User: The target is an AP2/ERF domain-containing protein.

Target sequence: MVKSIFLQDGEEIFVDDEDYERVNQYTWTKSYYRDLTKVSNKKVGSLSNFIINDHVQKYKNNDFTKRNLIKKSVLSKRGCRNTSSIYKGVSWCKTKNKWRAYITIQKKRKHLGYFNYETQAAIAYNKAVLKFANGEGYMNVLGKNNNVIEDEYKSPKFQNITRRTSGKFKGVRYHKRDKLYYSTLYINNKLFYIGANKNKDKAALMYNKSIQYIDSDAILNDVPMTDELKEFIDNWEIPERIKALKEGADNE

Starting minibinder: QSPVDLPGPMFAKLTKKQKQELNAIAQRYEDEKKTSDDLYEAEDQFEEALDRFFDRVFNGGDDDDDDQ

Modelled complex:
């Protein structure tokens, strides 16, 4: 059984029932570092390590149950070959003195490029998974050994979250004269107006709520949640003209 | 090919030329989806084109008028 814990910003995460009381004694915050998300508390450190010493998440998401935790020593490359990487689709190229990224499609390797840093090559592989497998394939988790074969995994409540390379929120544009952020979505060859808000994060959440209603597997904006933002979006109603887009899609 | 349907107050004030430009951006994205084997990159380029378009339309005109 799993229980929900809310981060300081109001985001929901999941832990096992047996861990709930101990974890809930602290306030946990989410931060970003080089496209990595990290959940921690200043006093006790990372959430995953607090739950089980020397463990990290297998998949970087909102699931902190023990089935999504793996011992750091399994990620270790002690005695590993110099040409091996802990990332899927990544190897060291001695002749170029760089990291190579590649993906295997239908038993044929496709070269993705050379990179100065191992993590850049790992990210290039992840982009290739999105491109060639529509995001359904295995994706590298930074700081994990991604070559360990594990049992099939599904999070209790999975959300597809990505950050655009520009750092801007999808569907959100600022209108200087109105002093508002406008939220829009593109579906069925049409661009639809969702609404506007003075707060960029609120406009991004309006997009998230709307597109998730239409397509439960839609990729969402990665918005740093707060209690104010959660209260806002919980009370914000999707316009009926936007809800109607789901019915049209379902009737096709 | 149907044009992009742009309901809402932000779209009612677009000029005919601006609506044509927006439709061209959307049409390019639709064409790219048919031929591209990189749908993620096609969508990212579409969003970036929309960002540039709306930034020009919403935020660019007043500064240019002051120079003239």
């Amino acid at each position: 059984m799993v229980k929900s814990i809310f981060l300081q910003d109001g985001e929901e995460i999941f832990v096992d029932d047996e861990d709930y009381e101990r974890v809930n004694q602290y306030t946990w915050t989410k931060s970003y570092y080089r496209d990595l998300t990290k959940v921690s508390n200043k006093k006790v450190g990372s959430l995953s390590n607090f739950i089980i010493n020397d463990h990290v998440q297998k998949y970087k998401n909102n699931d902190f149950t023990k089935r999504n935790l793996i011992k750091k020593s399994v990620l270790s490359k002690r005695g590993c070959r110099n040409t091996s990487s802990i990332y899927k689709g990544v190897s060291w190229c001695k002749t170029k003195n760089k990291w190579r990224a590649y993906i295997t499609i239908q038993k044929k390797r496709k070269h993705l490029g050379y990179f100065n840093y191992e993590t850049q090559a790992a990210i290039a592989y992840n982009k290739a998974v999105l491109k060639f497998a529509n995001g359904e394939g295995y994706m590298n988790v930074l700081g994990k050994n991604n070559n360990v074969i594990e049992d099939e995994y599904k999070s209790p409540k999975f959300q597809n979250i990505t950050r655009r390379t520009s750092g801007k929120f999808k569907g959100v544009r600022y209108h200087k004269r109105d002093k508002l952020y406008y939220s829009t979505l593109y579906i069925n060859n049409k661009l639809f107006y969702i609404g506007a808000n003075k707060n960029k994060d609120k406009a991004a959440l309006m997009y998230n709520k709307s597109i998730q209603y239409i397509d439960s597997d839609a990729i969402l904006n990665d918005v740093p949640m707060t209690d104010e933002l959660k209260e806002f979006i919980d009370n914000w109603e999707i316009p009926e003209r936007i809800k109607a887009l789901k019915e049209g899609a379902d009737n096709e | 090919q149907s044009p992009v349907d742009l309901p809402g107050p932000m779209f009612a004030k677009l000029t005919k030329k601006q609506k044509q430009e927006l439709n061209a951006i959307a049409q390019r994205y639709e064409d790219e989806k048919k031929t591209s084997d990189d749908l993620y990159e096609a969508e990212d380029q579409f969003e970036e084109a929309l960002d540039r378009f709306f930034d020009r339309v919403f935020n660019g005109g007043d500064d240019d008028d002051d120079d003239q």

Expert: All structures and outcomes discussed here are computational predictions, not measurements.

User: Is complex formation favoured or disfavoured by Phe58Trp in the binder?

Expert: Favoured, in the prediction, so this becomes the current lead. Phe58, in the binder's second helix, rests against target His175 and Tyr182. Tryptophan keeps both and also reaches target Arg173 and Tyr174, so its larger ring probably covers this patch better. The binder also shifts, and its Asp51 gains a salt bridge to target Lys168.

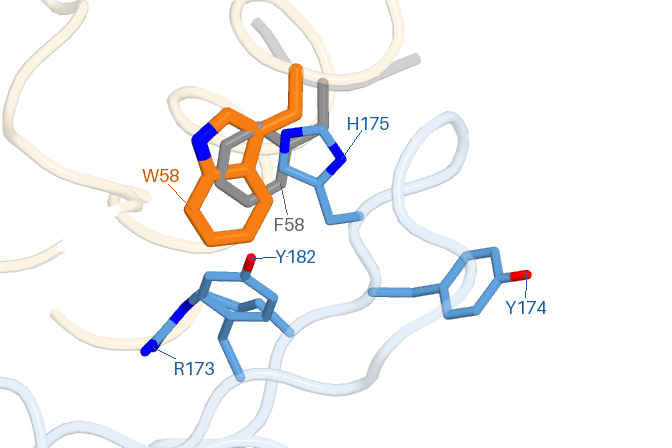
Phe58Trp, with the old side chain gray, the new one orange, and target Arg173, Tyr174, His175 and Tyr182 blue. Only one of the repeated predictions is pictured each time, with dashes for its possible hydrogen bonds; the text counts only contacts that most of the models share.

User: Could Glu47Gln boost affinity for the target?

Expert: No, predicted binding stays level, and the current lead stands. In the second helix, glutamine trades glutamate's salt bridge with target Arg173 for a hydrogen bond, while keeping the contacts with target Lys170 and Gly171. The charge seems dispensable when hydrogen bonding survives.

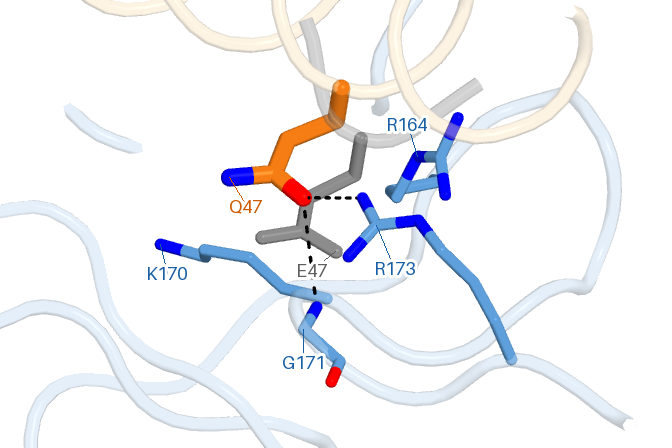
Glu47Gln with target Arg164, Lys170, Gly171 and Arg173.

User: How's binding affected by Pro7Ile?

Expert: Positively, as modelled, and the change is kept. Pro7, in the binder's strand, has no stable target contact. Isoleucine lies against target Lys190 and Phe192, and its backbone hydrogen-bonds to those of target Leu191 and Tyr193. Proline lacks an amide hydrogen, so replacing it plausibly extends the strand pairing. Binder Ser2, Pro3 and Val4 also gain contacts with target Asn189.

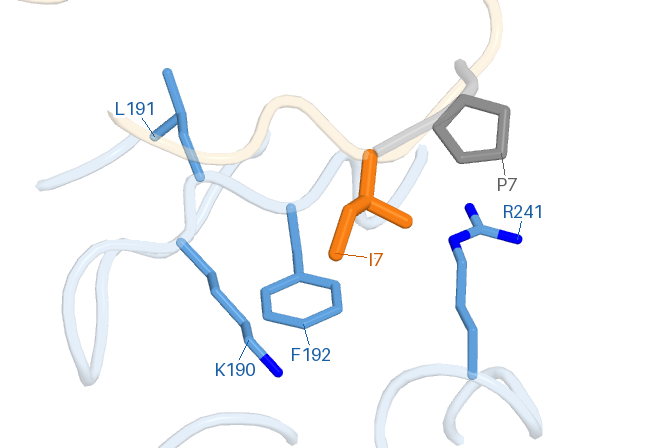
Pro7Ile with target Lys190, Leu191, Phe192 and Arg241.

User: Suppose Val4Ala were present. Would this be a poorer binder?

Expert: Yes, it is predicted to be poorer, so valine stays. From the binder's opening loop, Val4 touches target Tyr186, Asn189 and Lys190, whereas alanine only grazes Lys190. Binder Ser2 and Pro3 lose their hydrogen bonds to target Asn189, suggesting that valine's bulk helps seat the loop.

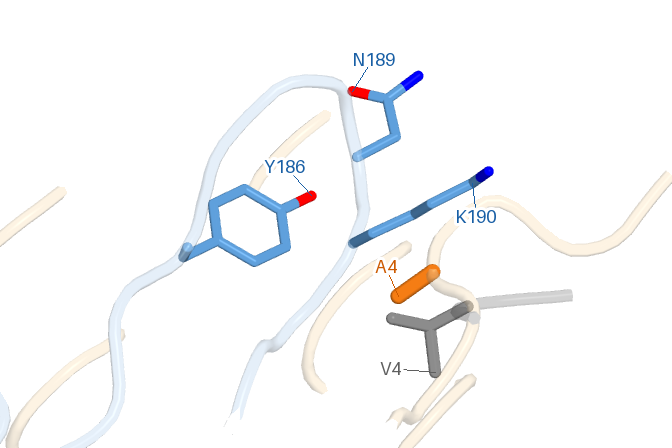
Val4Ala with target Tyr186, Asn189 and Lys190.

User: Does Phe54Lys favour or disfavour the complex?

Expert: It is predicted to disfavour it strongly, and is dropped. Phe54, in the second helix, lies against target Arg173. With lysine, the binder cannot be placed reliably, so its contacts are unknown. Swapping an aromatic ring for a positive charge beside arginine is a plausible cause.

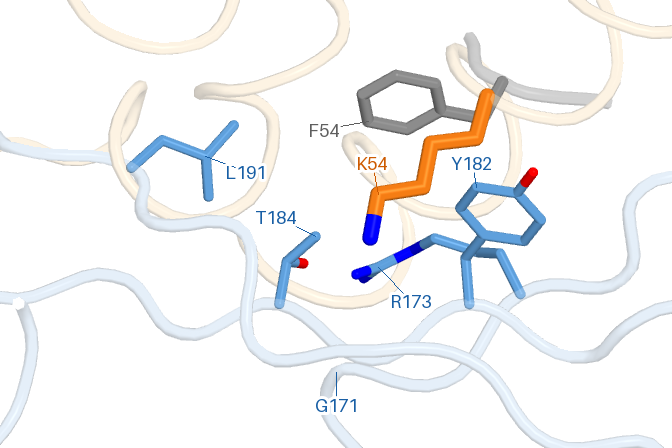
Phe54Lys overlaid on the earlier pose, with target Arg173, Tyr182, Thr184 and Leu191.

User: Could Ala26Met strengthen binding?

Expert: No, it is expected to weaken binding, so alanine stays. Ala26, in the first helix, touches target Tyr186, and methionine adds target Leu191. However, the binder moves, and its Ser2, Pro3 and Asp5 lose hydrogen bonds to target Asn189. That loss may outweigh the extra packing.

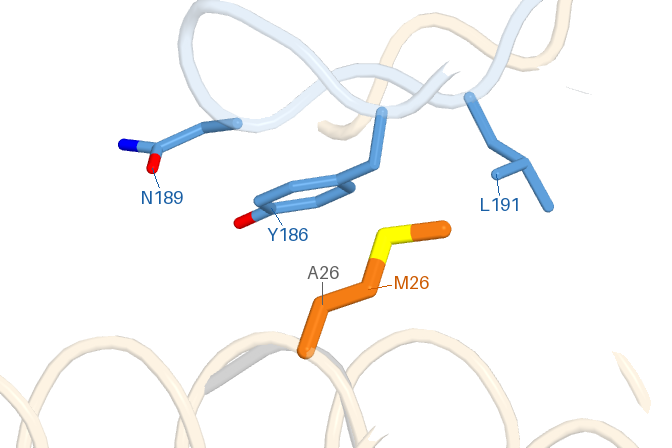
Ala26Met with target Tyr186, Asn189 and Leu191.

User: How does Asp44Lys affect binding?

Expert: It doesn't, really, in the prediction, and the current lead is unchanged. Neither residue at this second-helix position holds a steady target contact, which may be why reversing the charge is tolerated.

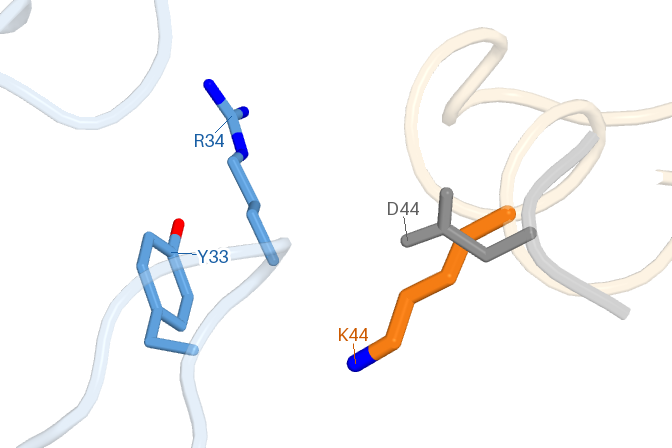
Asp44Lys with target Tyr33 and Arg34.

User: Suppose the binder carried Phe54Leu. Would it bind less well?

Expert: Yes, predicted binding is poorer, so phenylalanine remains. Leucine still touches target Arg173, but the pose shifts, and binder Pro9, Met10 and Glu30 lose their packing against target Tyr193, Thr184 and Tyr186, respectively. Hydrophobicity alone seems insufficient here; a flat ring may better suit arginine's planar, charged end.

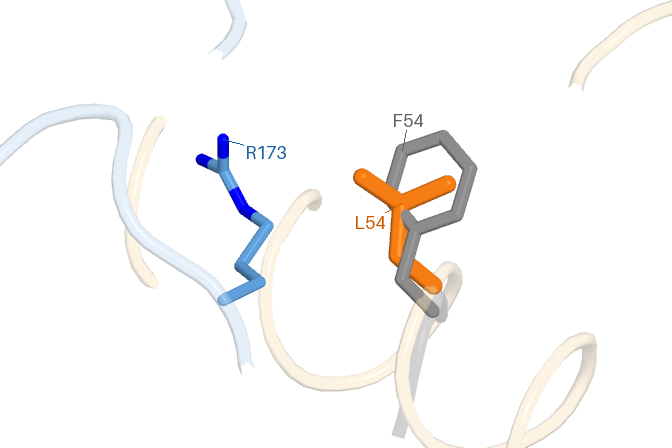
Phe54Leu with target Arg173.

User: Is complex formation favoured or disfavoured by Phe11Trp?

Expert: Disfavoured, as computed, and the change is set aside. Phe11, in the loop after the binder's strand, nestles against target Leu191, Phe192 and Tyr193. Tryptophan finds no lasting contact, and binder Ser2, Pro3 and Val4 let go of target Asn189. The larger ring may not fit.

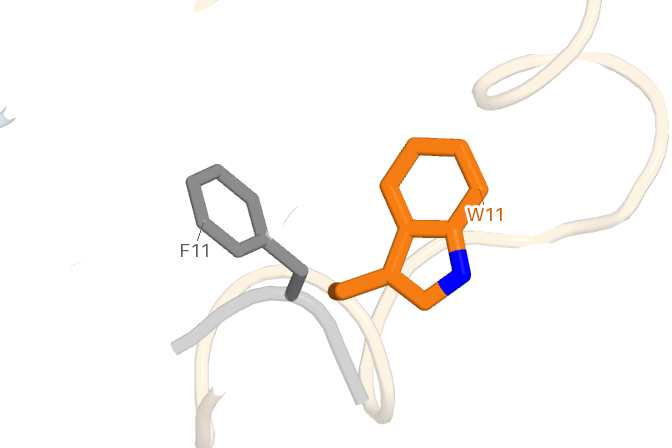
Close-up of Phe11Trp, with no target residue near enough to draw.

User: Could Phe11Tyr raise affinity?

Expert: No, predicted affinity falls, so Phe11 stays. Tyrosine also loses phenylalanine's packing, and the same contacts with target Asn189 disappear. Both replacements add size and a polar group, suggesting that this spot prefers a plain, nonpolar ring.

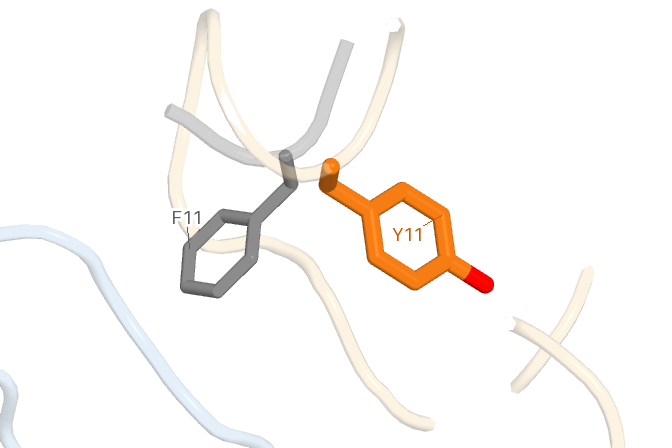
Close-up of Phe11Tyr, with no target residue near enough to draw.

User: What does Glu41Val do to binding?

Expert: Essentially nothing, as modelled, so it is not carried forward. Glu41, in the second helix, has no consistent target partner. Valine touches target Tyr33, and binder Leu39 meets target Tyr117, but binder Asp38 comes near the like-charged target Glu118. These effects may cancel or simply be minor.

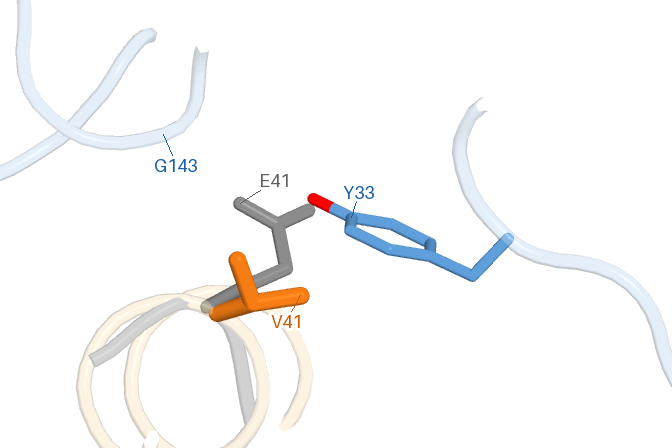
Glu41Val with target Tyr33 and Gly143.

User: Suppose Asp5Glu were present. Would the binder be poorer?

Expert: No, it is predicted to be better, and becomes the current lead. In the binder's strand, both residues pair with the backbone of target Asn189 and Leu191 and lie against target Lys190. The pose shifts, but the contacts don't explain the gain.

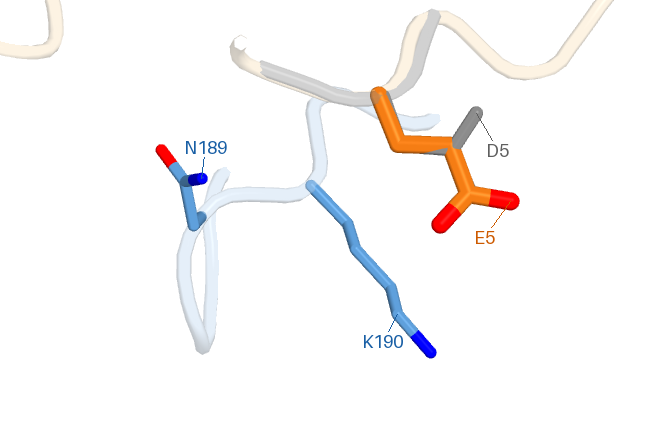
Asp5Glu with target Asn189 and Lys190.

User: Does Gln45Arg favour or disfavour complex formation?

Expert: Neither; predicted formation is about the same, and the current lead stands. Neither glutamine nor arginine steadily engages the target from this second-helix position, so the added charge probably has little to act on.

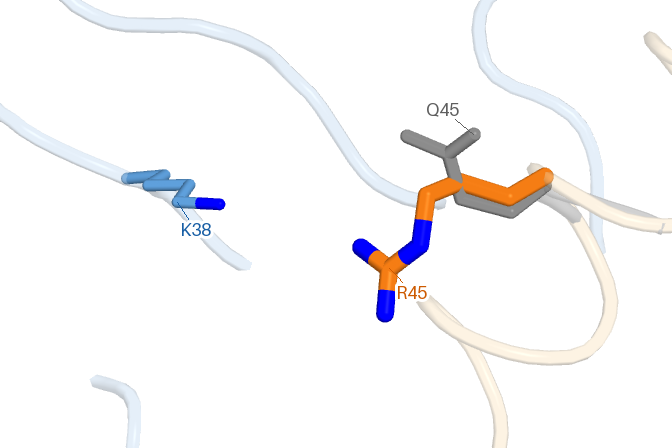
Gln45Arg with target Lys38.

User: Could Ile7Tyr boost affinity?

Expert: Yes, it is expected to, and this becomes the current lead. Tyrosine preserves the strand pairing and the packing against target Lys190 and Phe192, though not isoleucine's contact with target Arg241. Its ring may suit those neighbours better. The accompanying shift could also matter: binder Phe54 gains target Leu191, while binder Met10 and Trp58 lose target Thr184 and Tyr174, respectively.

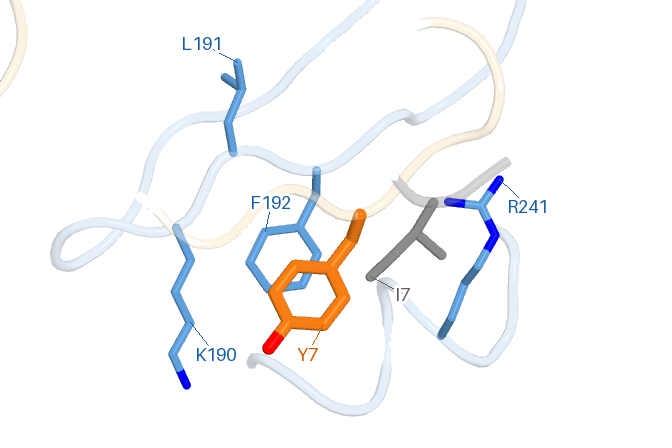
Ile7Tyr with target Lys190, Leu191, Phe192 and Arg241.

User: How's binding affected by Tyr7Lys?

Expert: Negatively, in the prediction, so tyrosine is kept. Lysine retains the backbone hydrogen bonds and the contact with target Phe192, but no longer rests against target Lys190. Repulsion between the two lysines, or loss of the ring's broad surface, could be responsible.

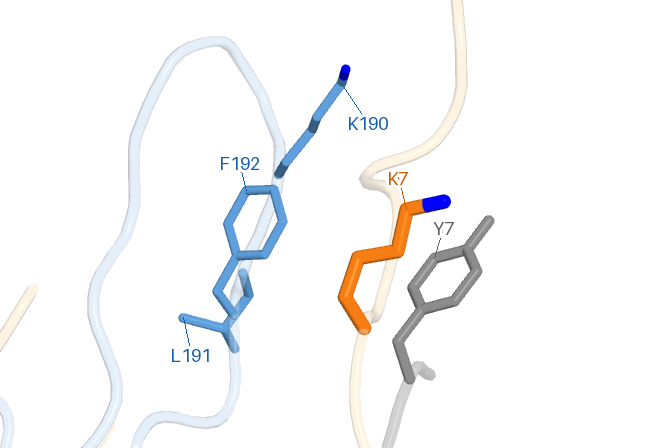
Tyr7Lys with target Lys190, Leu191 and Phe192.

User: Suppose Leu50Asp were introduced. Would binding be poorer?

Expert: Yes, it is predicted to be far poorer, and leucine stays. Leu50, in the second helix, leans on target Arg173. Aspartate forms a salt bridge with that arginine and a hydrogen bond with target Tyr186, but binder Ala26, Tyr29 and Glu30 all lose contacts with that tyrosine. The new bonds probably cannot repay the cost of burying a charge and loosening the first helix's hold.

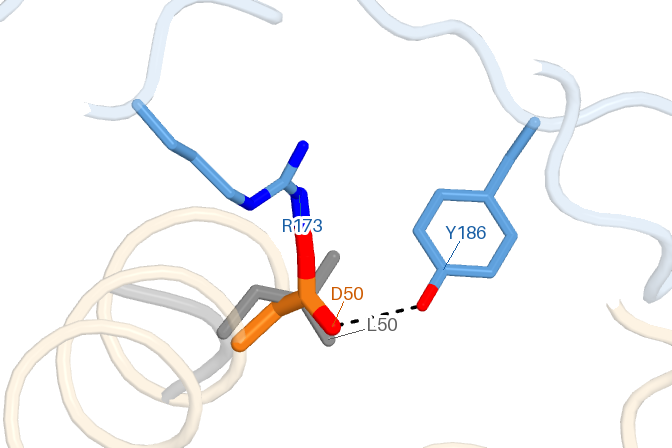
Leu50Asp with target Arg173 and Tyr186.

User: Which design is best overall?

Expert: The one carrying Asp5Glu/Pro7Tyr/Phe58Trp. It is predicted to bind far better than the starting design, and its interface is modelled with confidence.

Final sequence: QSPVELYGPMFAKLTKKQKQELNAIAQRYEDEKKTSDDLYEAEDQFEEALDRFFDRVWNGGDDDDDDQ

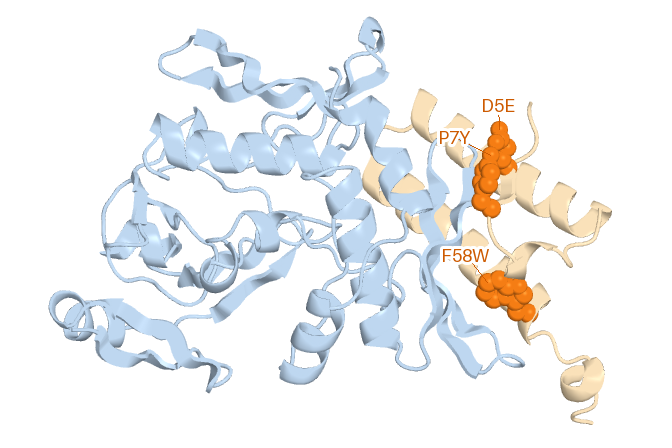
The final complex, with the target pale blue, the binder pale orange, and side chains that differ from the start as orange spheres.

User: What does this target want from a binder?

Expert: The predictions favour a binder strand that pairs with the target's backbone from Asn189 to Tyr193. On the binder, that means glutamate over aspartate at position 5, and tyrosine over isoleucine, lysine or proline at 7, flanked by Val4 and Phe11.

In the binder's second helix, they favour nonpolar and aromatic side chains around target Arg173: leucine at 50, phenylalanine at 54 and tryptophan at 58, which also covers target His175 and Tyr182. Binder Glu47 and Asp51 form salt bridges with that arginine, though glutamine serves about equally at 47. Binder Ala26, Tyr29, Glu30 and Phe46 surround target Tyr186.

The changes tried at binder positions 41, 44 and 45 make little difference. The predictions argue against shrinking Val4, enlarging Phe11 or Ala26, removing the ring at 54, or placing a charge at 7, 50 or 54, even where it offers a new salt bridge.